# Reading the interface of a RidA minibinder

The target is RidA, a bacterial enamine deaminase. The site is a patch of surface loops, and the binder is a helical miniprotein of 81 residues.

Target sequence: MRIKQINPAALYDGAPFGMSQATVDSGSGLVFVSGQVDWDTNYQVKHDSIEAQAESALQNLLTVLDAAGSSAGNVLQLRVYVRGELGDYMETLAPMMSKYFGASRPALTGIGVASLASPQTLIEIEAVARVCDE

Starting binder: GLEERIDDLGRRALAAAEKTPHPILRLPAKFLVANVDSGDWEAVLKALKRFKPQDDYQREVIDLLIQLAEAIIELRRRRRQ

Folding the sequences together gives this model.
Amino acid sequence: MRIKQINPAALYDGAPFGMSQATVDSGSGLVFVSGQVDWDTNYQVKHDSIEAQAESALQNLLTVLDAAGSSAGNVLQLRVYVRGELGDYMETLAPMMSKYFGASRPALTGIGVASLASPQTLIEIEAVARVCDE
Amino acid sequence: GLEERIDDLGRRALAAAEKTPHPILRLPAKFLVANVDSGDWEAVLKALKRFKPQDDYQREVIDLLIQLAEAIIELRRRRRQ
């Protein structure tokens, strides 16, 4: 199949929303990762703080990347969406991004938005990555 | 027949989704009913069966969507024969 759908069982299933957790273009090796959020497998937000939600979303991102044959070091672009004013969260989020991606320094956009996946969702992280070289 | 049952289940699922106070199933219900003729209904059914409804409104919506998915899968099986 030229386009692979990535849906690890450890994460919520996007099929009822018409989506996959990621898609892989086999020809280019590019991985497009759906925005990761702090949802359990029943689509419920688990944590109250943006720090805990970001940690959860980043761990979910690593799970999807691994299932896609990729890794944090192969992330090309990150988009980080926060509900509200981005500047209010930078001191919390910047060290977390550095912890997960600092060595690779991917392209990154941070954006403040009015709403995300659910009313309690404070952060969403999407990525474009490449499959690992051998 | 089965086509009429699918239409009925779709209408009932949308009506039930409009009544739920928690909106998480509204978008899936609208998406699924709009895509009866397409989509990966085997994957949809699997995901719907894993869902744990948080209240009676969600239970009604999820039960109708499961029945809808099962009916669509059966219709597709009959058309392949």

The site includes the target's A9 to G18, W39 to V45, and A117 to T121. Every structure and binding outcome here comes from computation, not measurement. Each variant is compared with the parent, the best design so far, and all mutations are in the binder.

## Helix 3 and its neighbors

Q: What consequence do L48V and Q54R have for predicted binding?

A: It becomes much weaker. In the parent, L48 on helix 3 grazes the target's P16, and loop residue Q54 grazes its N42 and Q44. The variant cannot be placed reliably on the target, and such light contacts do not explain why.

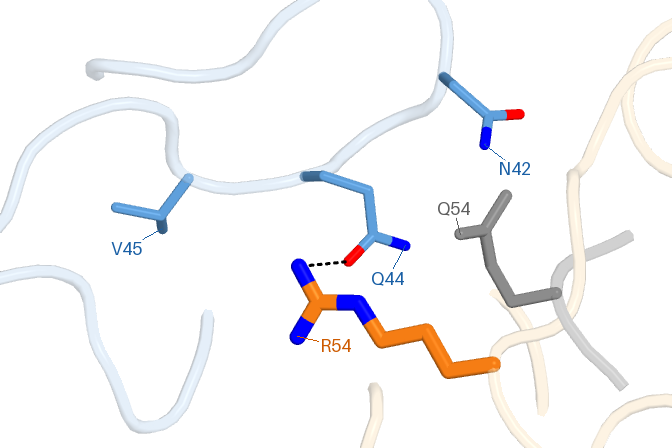
Q54R near the target's N42, Q44 and V45, with the old side chain gray, the new one orange and target residues blue. Here and below, any dashes link polar atoms that lie close in one sampled model; the discussion ignores those that don't recur across predictions.

Q: I'm tempted to drop L27Q with A47D. Would that mean missing a better binder?

A: No, predicted binding declines sharply, and the pose becomes uncertain. L27 on helix 2 brushes the target's F17, while A47 on helix 3 rests against its D13 and P16. An aspartate could repel D13, and glutamine is a less natural partner for an aromatic ring.

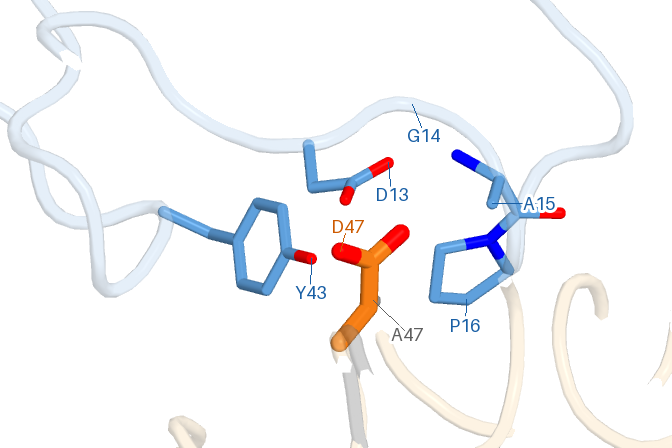
A47D beside the target's D13, A15, P16 and Y43.

Q: What is your verdict on A43L with A47L: a help, a hindrance, or neither?

A: A large hindrance to predicted binding, with no dependable pose. The binder's A43 on helix 3 lies lightly against the target's D13 and A15. Both alanines give way to bulkier side chains, so crowding is a plausible cause.

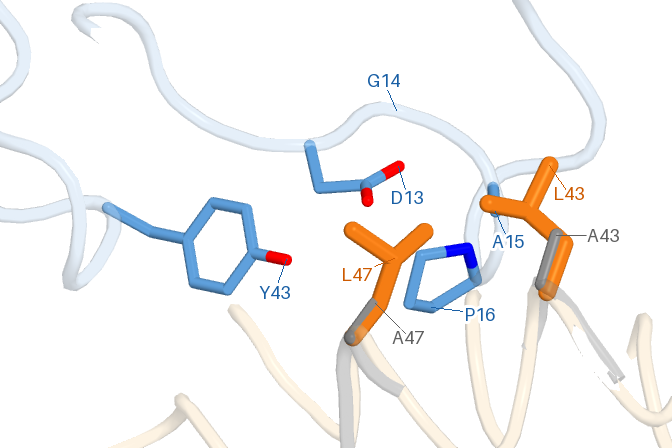
A47L and A43L near the target's D13, A15 and P16.

Q: How do I24Y and A47R affect predicted binding?

A: It becomes weaker, and the binder's placement is unresolved. The parent's I24 on helix 2 nestles against the target's W39 and Y43. Arginine at 47 could in principle pair with the target's D13, but either enlarged side chain may be hard to accommodate.

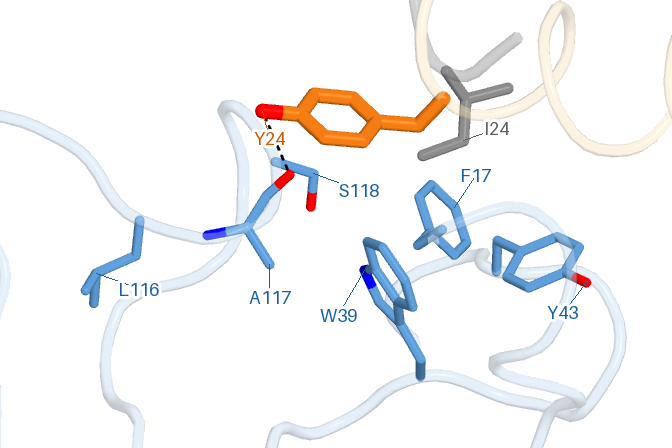
I24Y among the target's F17, W39, Y43 and S118.

Q: Would dropping A47S with F51Y mean missing a better binder?

A: No, it is predicted to bind far worse and has no trustworthy pose. The binder's F51, in the loop after helix 3, lies against the target's N42 and Y43. Each mutation adds just a hydroxyl, which can be costly if buried without a partner.

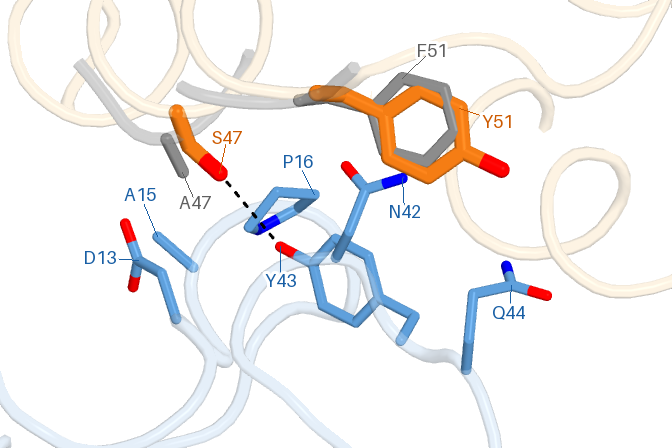
A47S and F51Y near the target's D13, P16, N42 and Y43.

Q: Are A43V and K52L together a help, a hindrance, or neither?

A: A major hindrance, the prediction says, leaving no clear pose. The parent's loop residue K52 hydrogen-bonds to the target's N42 through its backbone, which leucine could also do. The contacts leave this loss unexplained, though valine may crowd position 43.

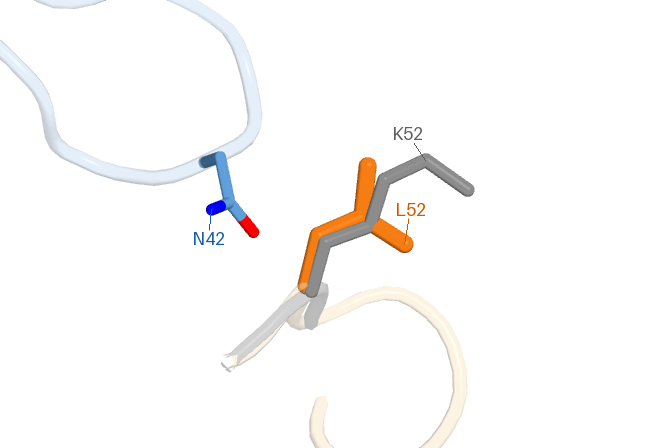
K52L beside the target's N42.

## Helix 2 and the surrounding contacts

Q: What consequence do P23D and P28M have for predicted binding?

A: It becomes stronger, and this variant becomes the parent. On helix 2, D23 grazes the target's P119, where proline made no steady contact. M28 keeps proline's contacts with the target's P16 and F17 and also reaches Y43, plausibly because it is longer and flexible.

The binder's H22 gains a hydrogen bond to the target's N42 backbone and contact with Q44. Binder I24 picks up the target's S118, while binder V44 loosens from A15. Neither mutation can be credited alone.

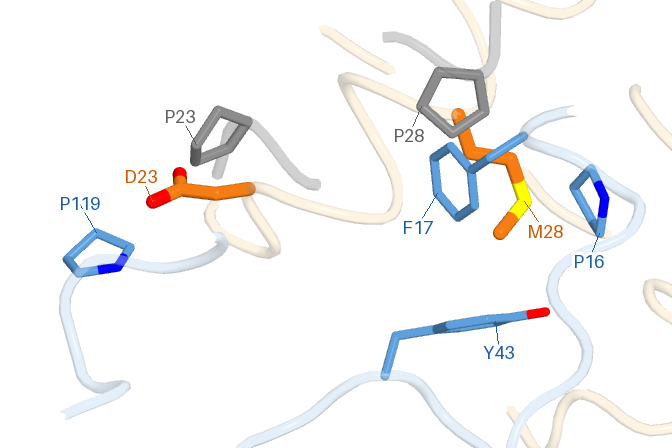
P28M and P23D with the target's P16, F17, Y43 and P119.

Q: Suppose I drop G39V with V44I. Would I miss a better binder?

A: No, expected binding falls steeply and no reliable pose emerges. The binder's G39 has no steady target contact, and its V44 on helix 3 only skims the target's A15 and P16. Replacing a loop glycine may strain the binder itself.

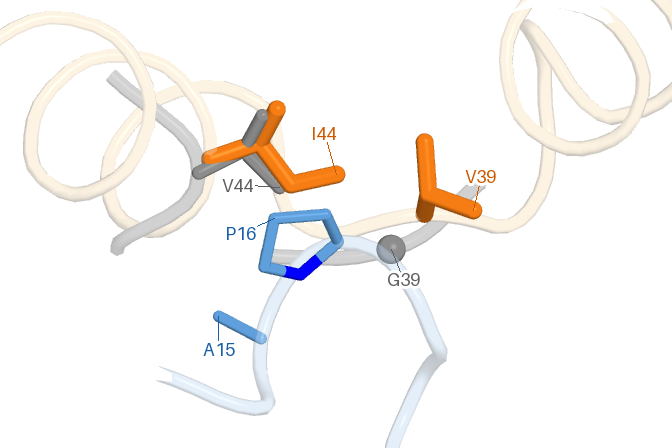
V44I and G39V, with the target's A15 and P16.

Q: Could you give me your verdict on I24L with L32I?

A: Neither help nor hindrance in the prediction, so the parent stays. L24 keeps the target's F17, W39, Y43 and S118 and adds A117. Further along helix 2, I32 touches the target's P16 more lightly than leucine did. Binder V44 gains packing against P16 as F31 loses it, so the changes may balance.

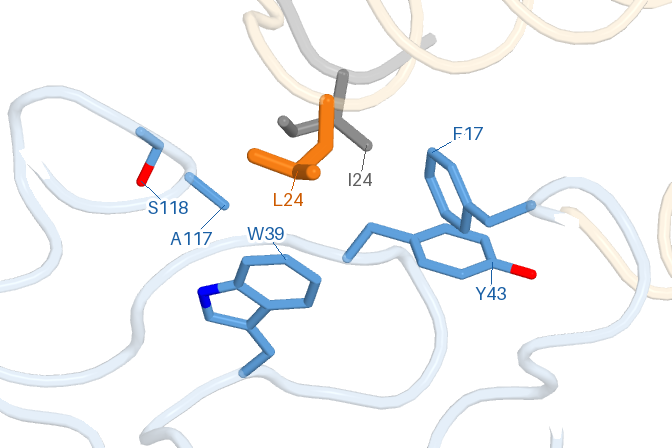
I24L among the target's F17, W39, Y43, A117 and S118.

Q: What do F31M and F51Y do to predicted binding?

A: It is about unchanged, and neither is kept. M31 on helix 2 holds the target's F17 but gives up P16, and binder L27 loses its packing against F17. Y51 meets the target's N42 and Y43 just as phenylalanine did. That tolerance casts suspicion on A47S in the earlier pairing, although the parent differed.

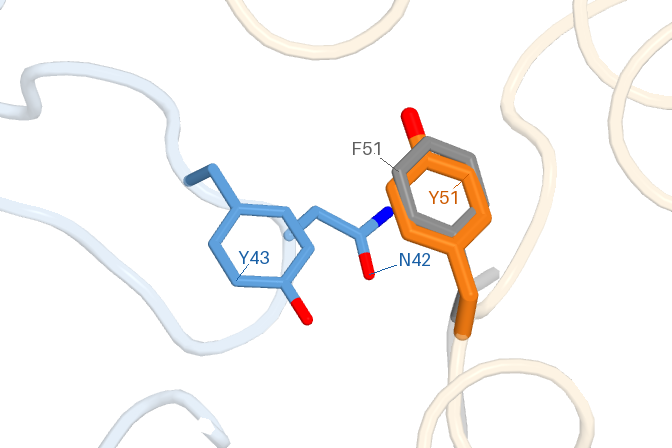
F51Y against the target's N42 and Y43.

Q: Would leaving out L32W with Q54Y cost me a better binder?

A: No, modelled binding is much poorer, with the pose in doubt. The parent's L32 sits against the target's P16, and Q54 brushes its N42. Large aromatic rings may not fit at one or both positions.

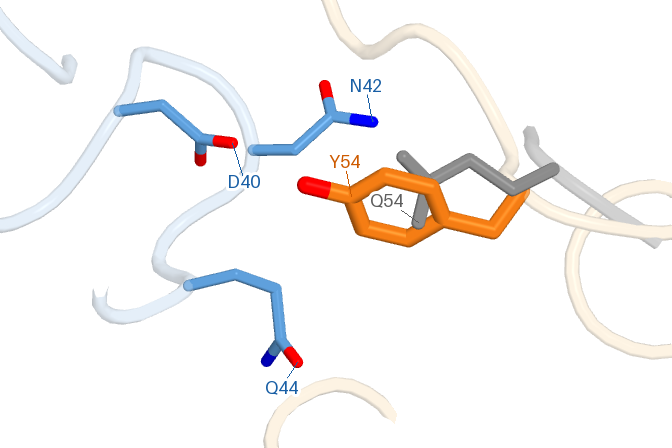
Q54Y near the target's D40, N42 and Q44.

Q: Do A47V and F51M help, hinder, or do neither?

A: They hinder predicted binding. V47 still meets the target's D13 and P16, while M51 keeps Y43 but loses N42. Hydrogen bonds also vanish, from binder R50 to the target's A9 and L11 backbone and from binder K52 to N42. Valine's extra bulk may nudge helix 3 away.

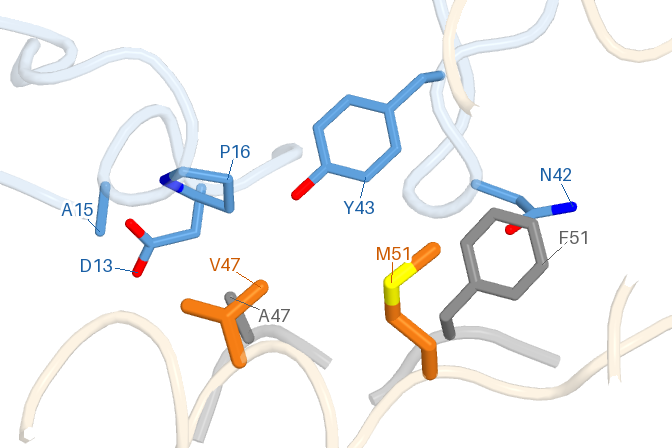
A47V and F51M with the target's D13, P16, N42 and Y43.

Q: What consequence do I24L and A47K have for predicted binding?

A: It becomes much weaker, and no convincing pose remains. L24 preserved the packing against the target's aromatic residues earlier, so lysine is the likelier cause. The space by the target's D13 and P16 appears to suit alanine's small methyl group, even over an opposite charge.

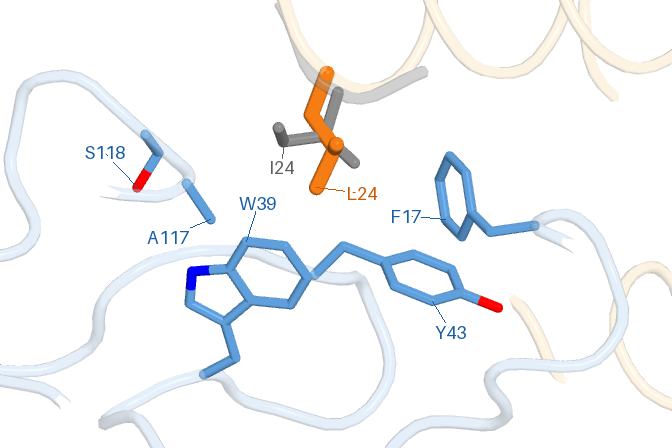
I24L with the target's F17, W39, Y43, A117 and S118.

## The binder's loops and adjoining helices

Q: I'm tempted to drop P21D with F51V. Would I miss a better binder?

A: Yes, it is predicted to bind better and becomes the parent. Loop position 21 has no steady target contact before or after, and V51 keeps the target's Y43 while losing N42. The gains lie elsewhere: binder D23 hydrogen-bonds to the target's Q120, I24 reaches A117, and V44 settles against P16. The binder may seat itself differently, through either mutation or both.

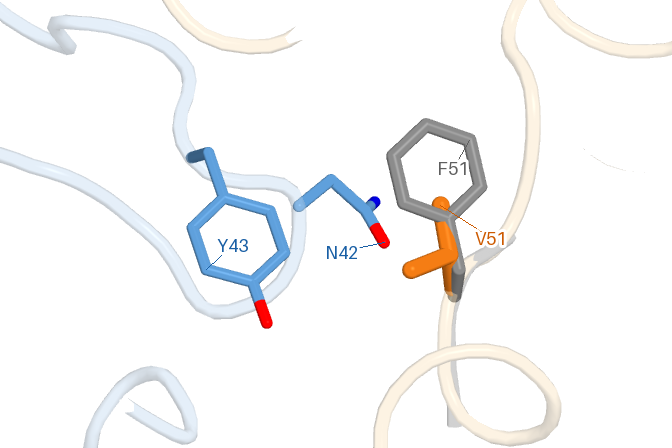
F51V beside the target's N42 and Y43.

Q: What is your verdict on A43T with K52R?

A: A hindrance to expected binding. T43 presses more closely on the target's A15 than alanine did, and R52 retains the backbone bond to N42. However, binder V51 loses the target's Y43, so a closer contact in one place may cost another.

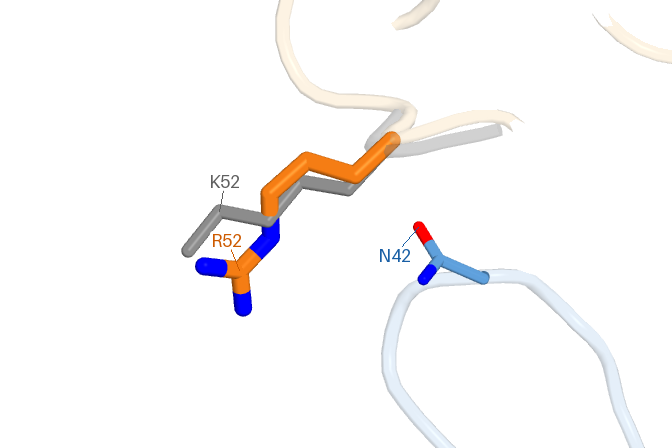
K52R beside the target's N42.

Q: How does predicted binding respond to I24M and V44T?

A: It weakens. M24 touches the same target residues as isoleucine, and T44 still meets the target's P16, though with a more polar side chain. Binder D23 loses its bond to the target's Q120, and V51 loses Y43, suggesting a shift across the interface.

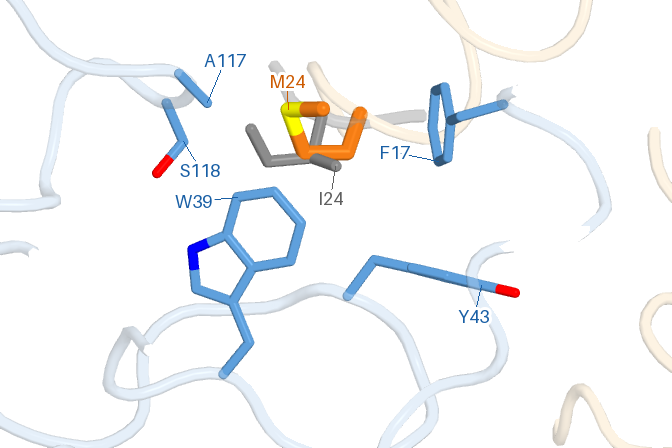
I24M among the target's F17, W39, Y43, A117 and S118.

Q: Would dropping A29V with Q58E mean missing a better binder?

A: Yes, predicted binding improves, and both mutations are kept. Position 29 on helix 2 makes no steady target contact either way. On helix 4, E58 hydrogen-bonds to the target's Q44, which glutamine only grazed; a carboxylate is a good acceptor for an amide.

Binder H22 also bonds to Q44 and trades the target's N42 backbone for that of Y43, while I24 loses A117. The polar network around Q44 is a plausible source of the gain, though A29V may contribute.

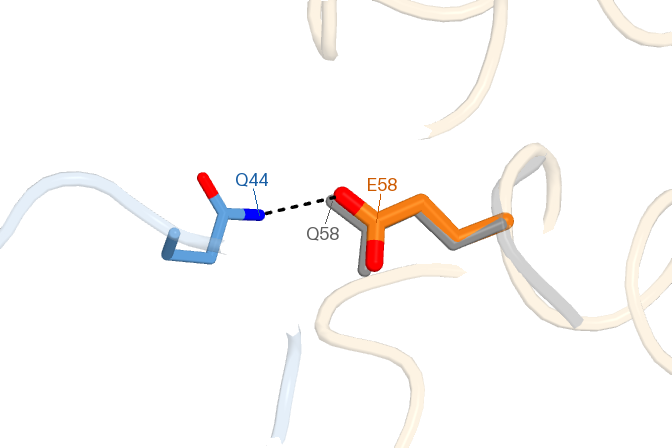
Q58E beside the target's Q44.

## The whole interface

The best design carries P21D, P23D, P28M, A29V, F51V and Q58E. It is predicted to bind far better than the starting binder, with a confidently modelled interface.

Final binder: GLEERIDDLGRRALAAAEKTDHDILRLMVKFLVANVDSGDWEAVLKALKRVKPQDDYEREVIDLLIQLAEAIIELRRRRRQ

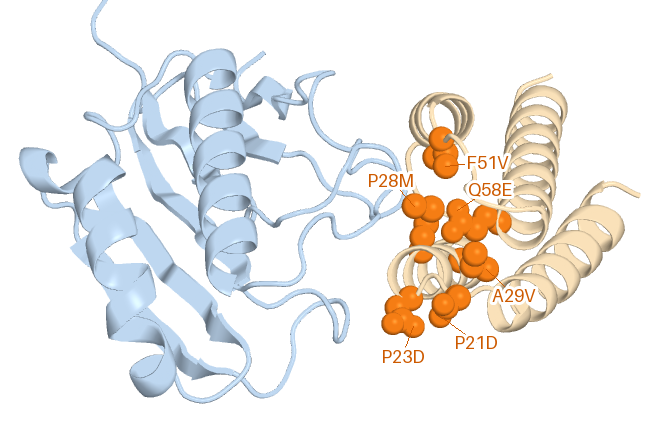
The final complex, with the target pale blue, the binder pale orange and side chains that differ from the start as orange spheres.

The predictions favor a hydrophobic face on helix 2. Binder I24, L27, M28, F31 and L32 together cover the target's P16, F17, W39 and Y43, with V51 also meeting Y43. Leucine appears tolerated at 24 and methionine at 31, and position 51 does not seem to need a ring.

Around that core, they favor polar partners. Binder H22, Q54 and E58 hydrogen-bond to the target's Q44, and D23 to its Q120. Binder R50 forms a salt bridge with D13 and bonds to the backbone of A9 and L11, while the backbone of K52 holds N42.

They disfavor replacing the binder's alanines at 43 and 47, its valine at 44 or its glutamine at 54. Every variant that does so has weaker predicted binding, although each carries a second mutation. The most consistent warning is at 47, where the target's D13 and P16 seem to want a small, nonpolar side chain.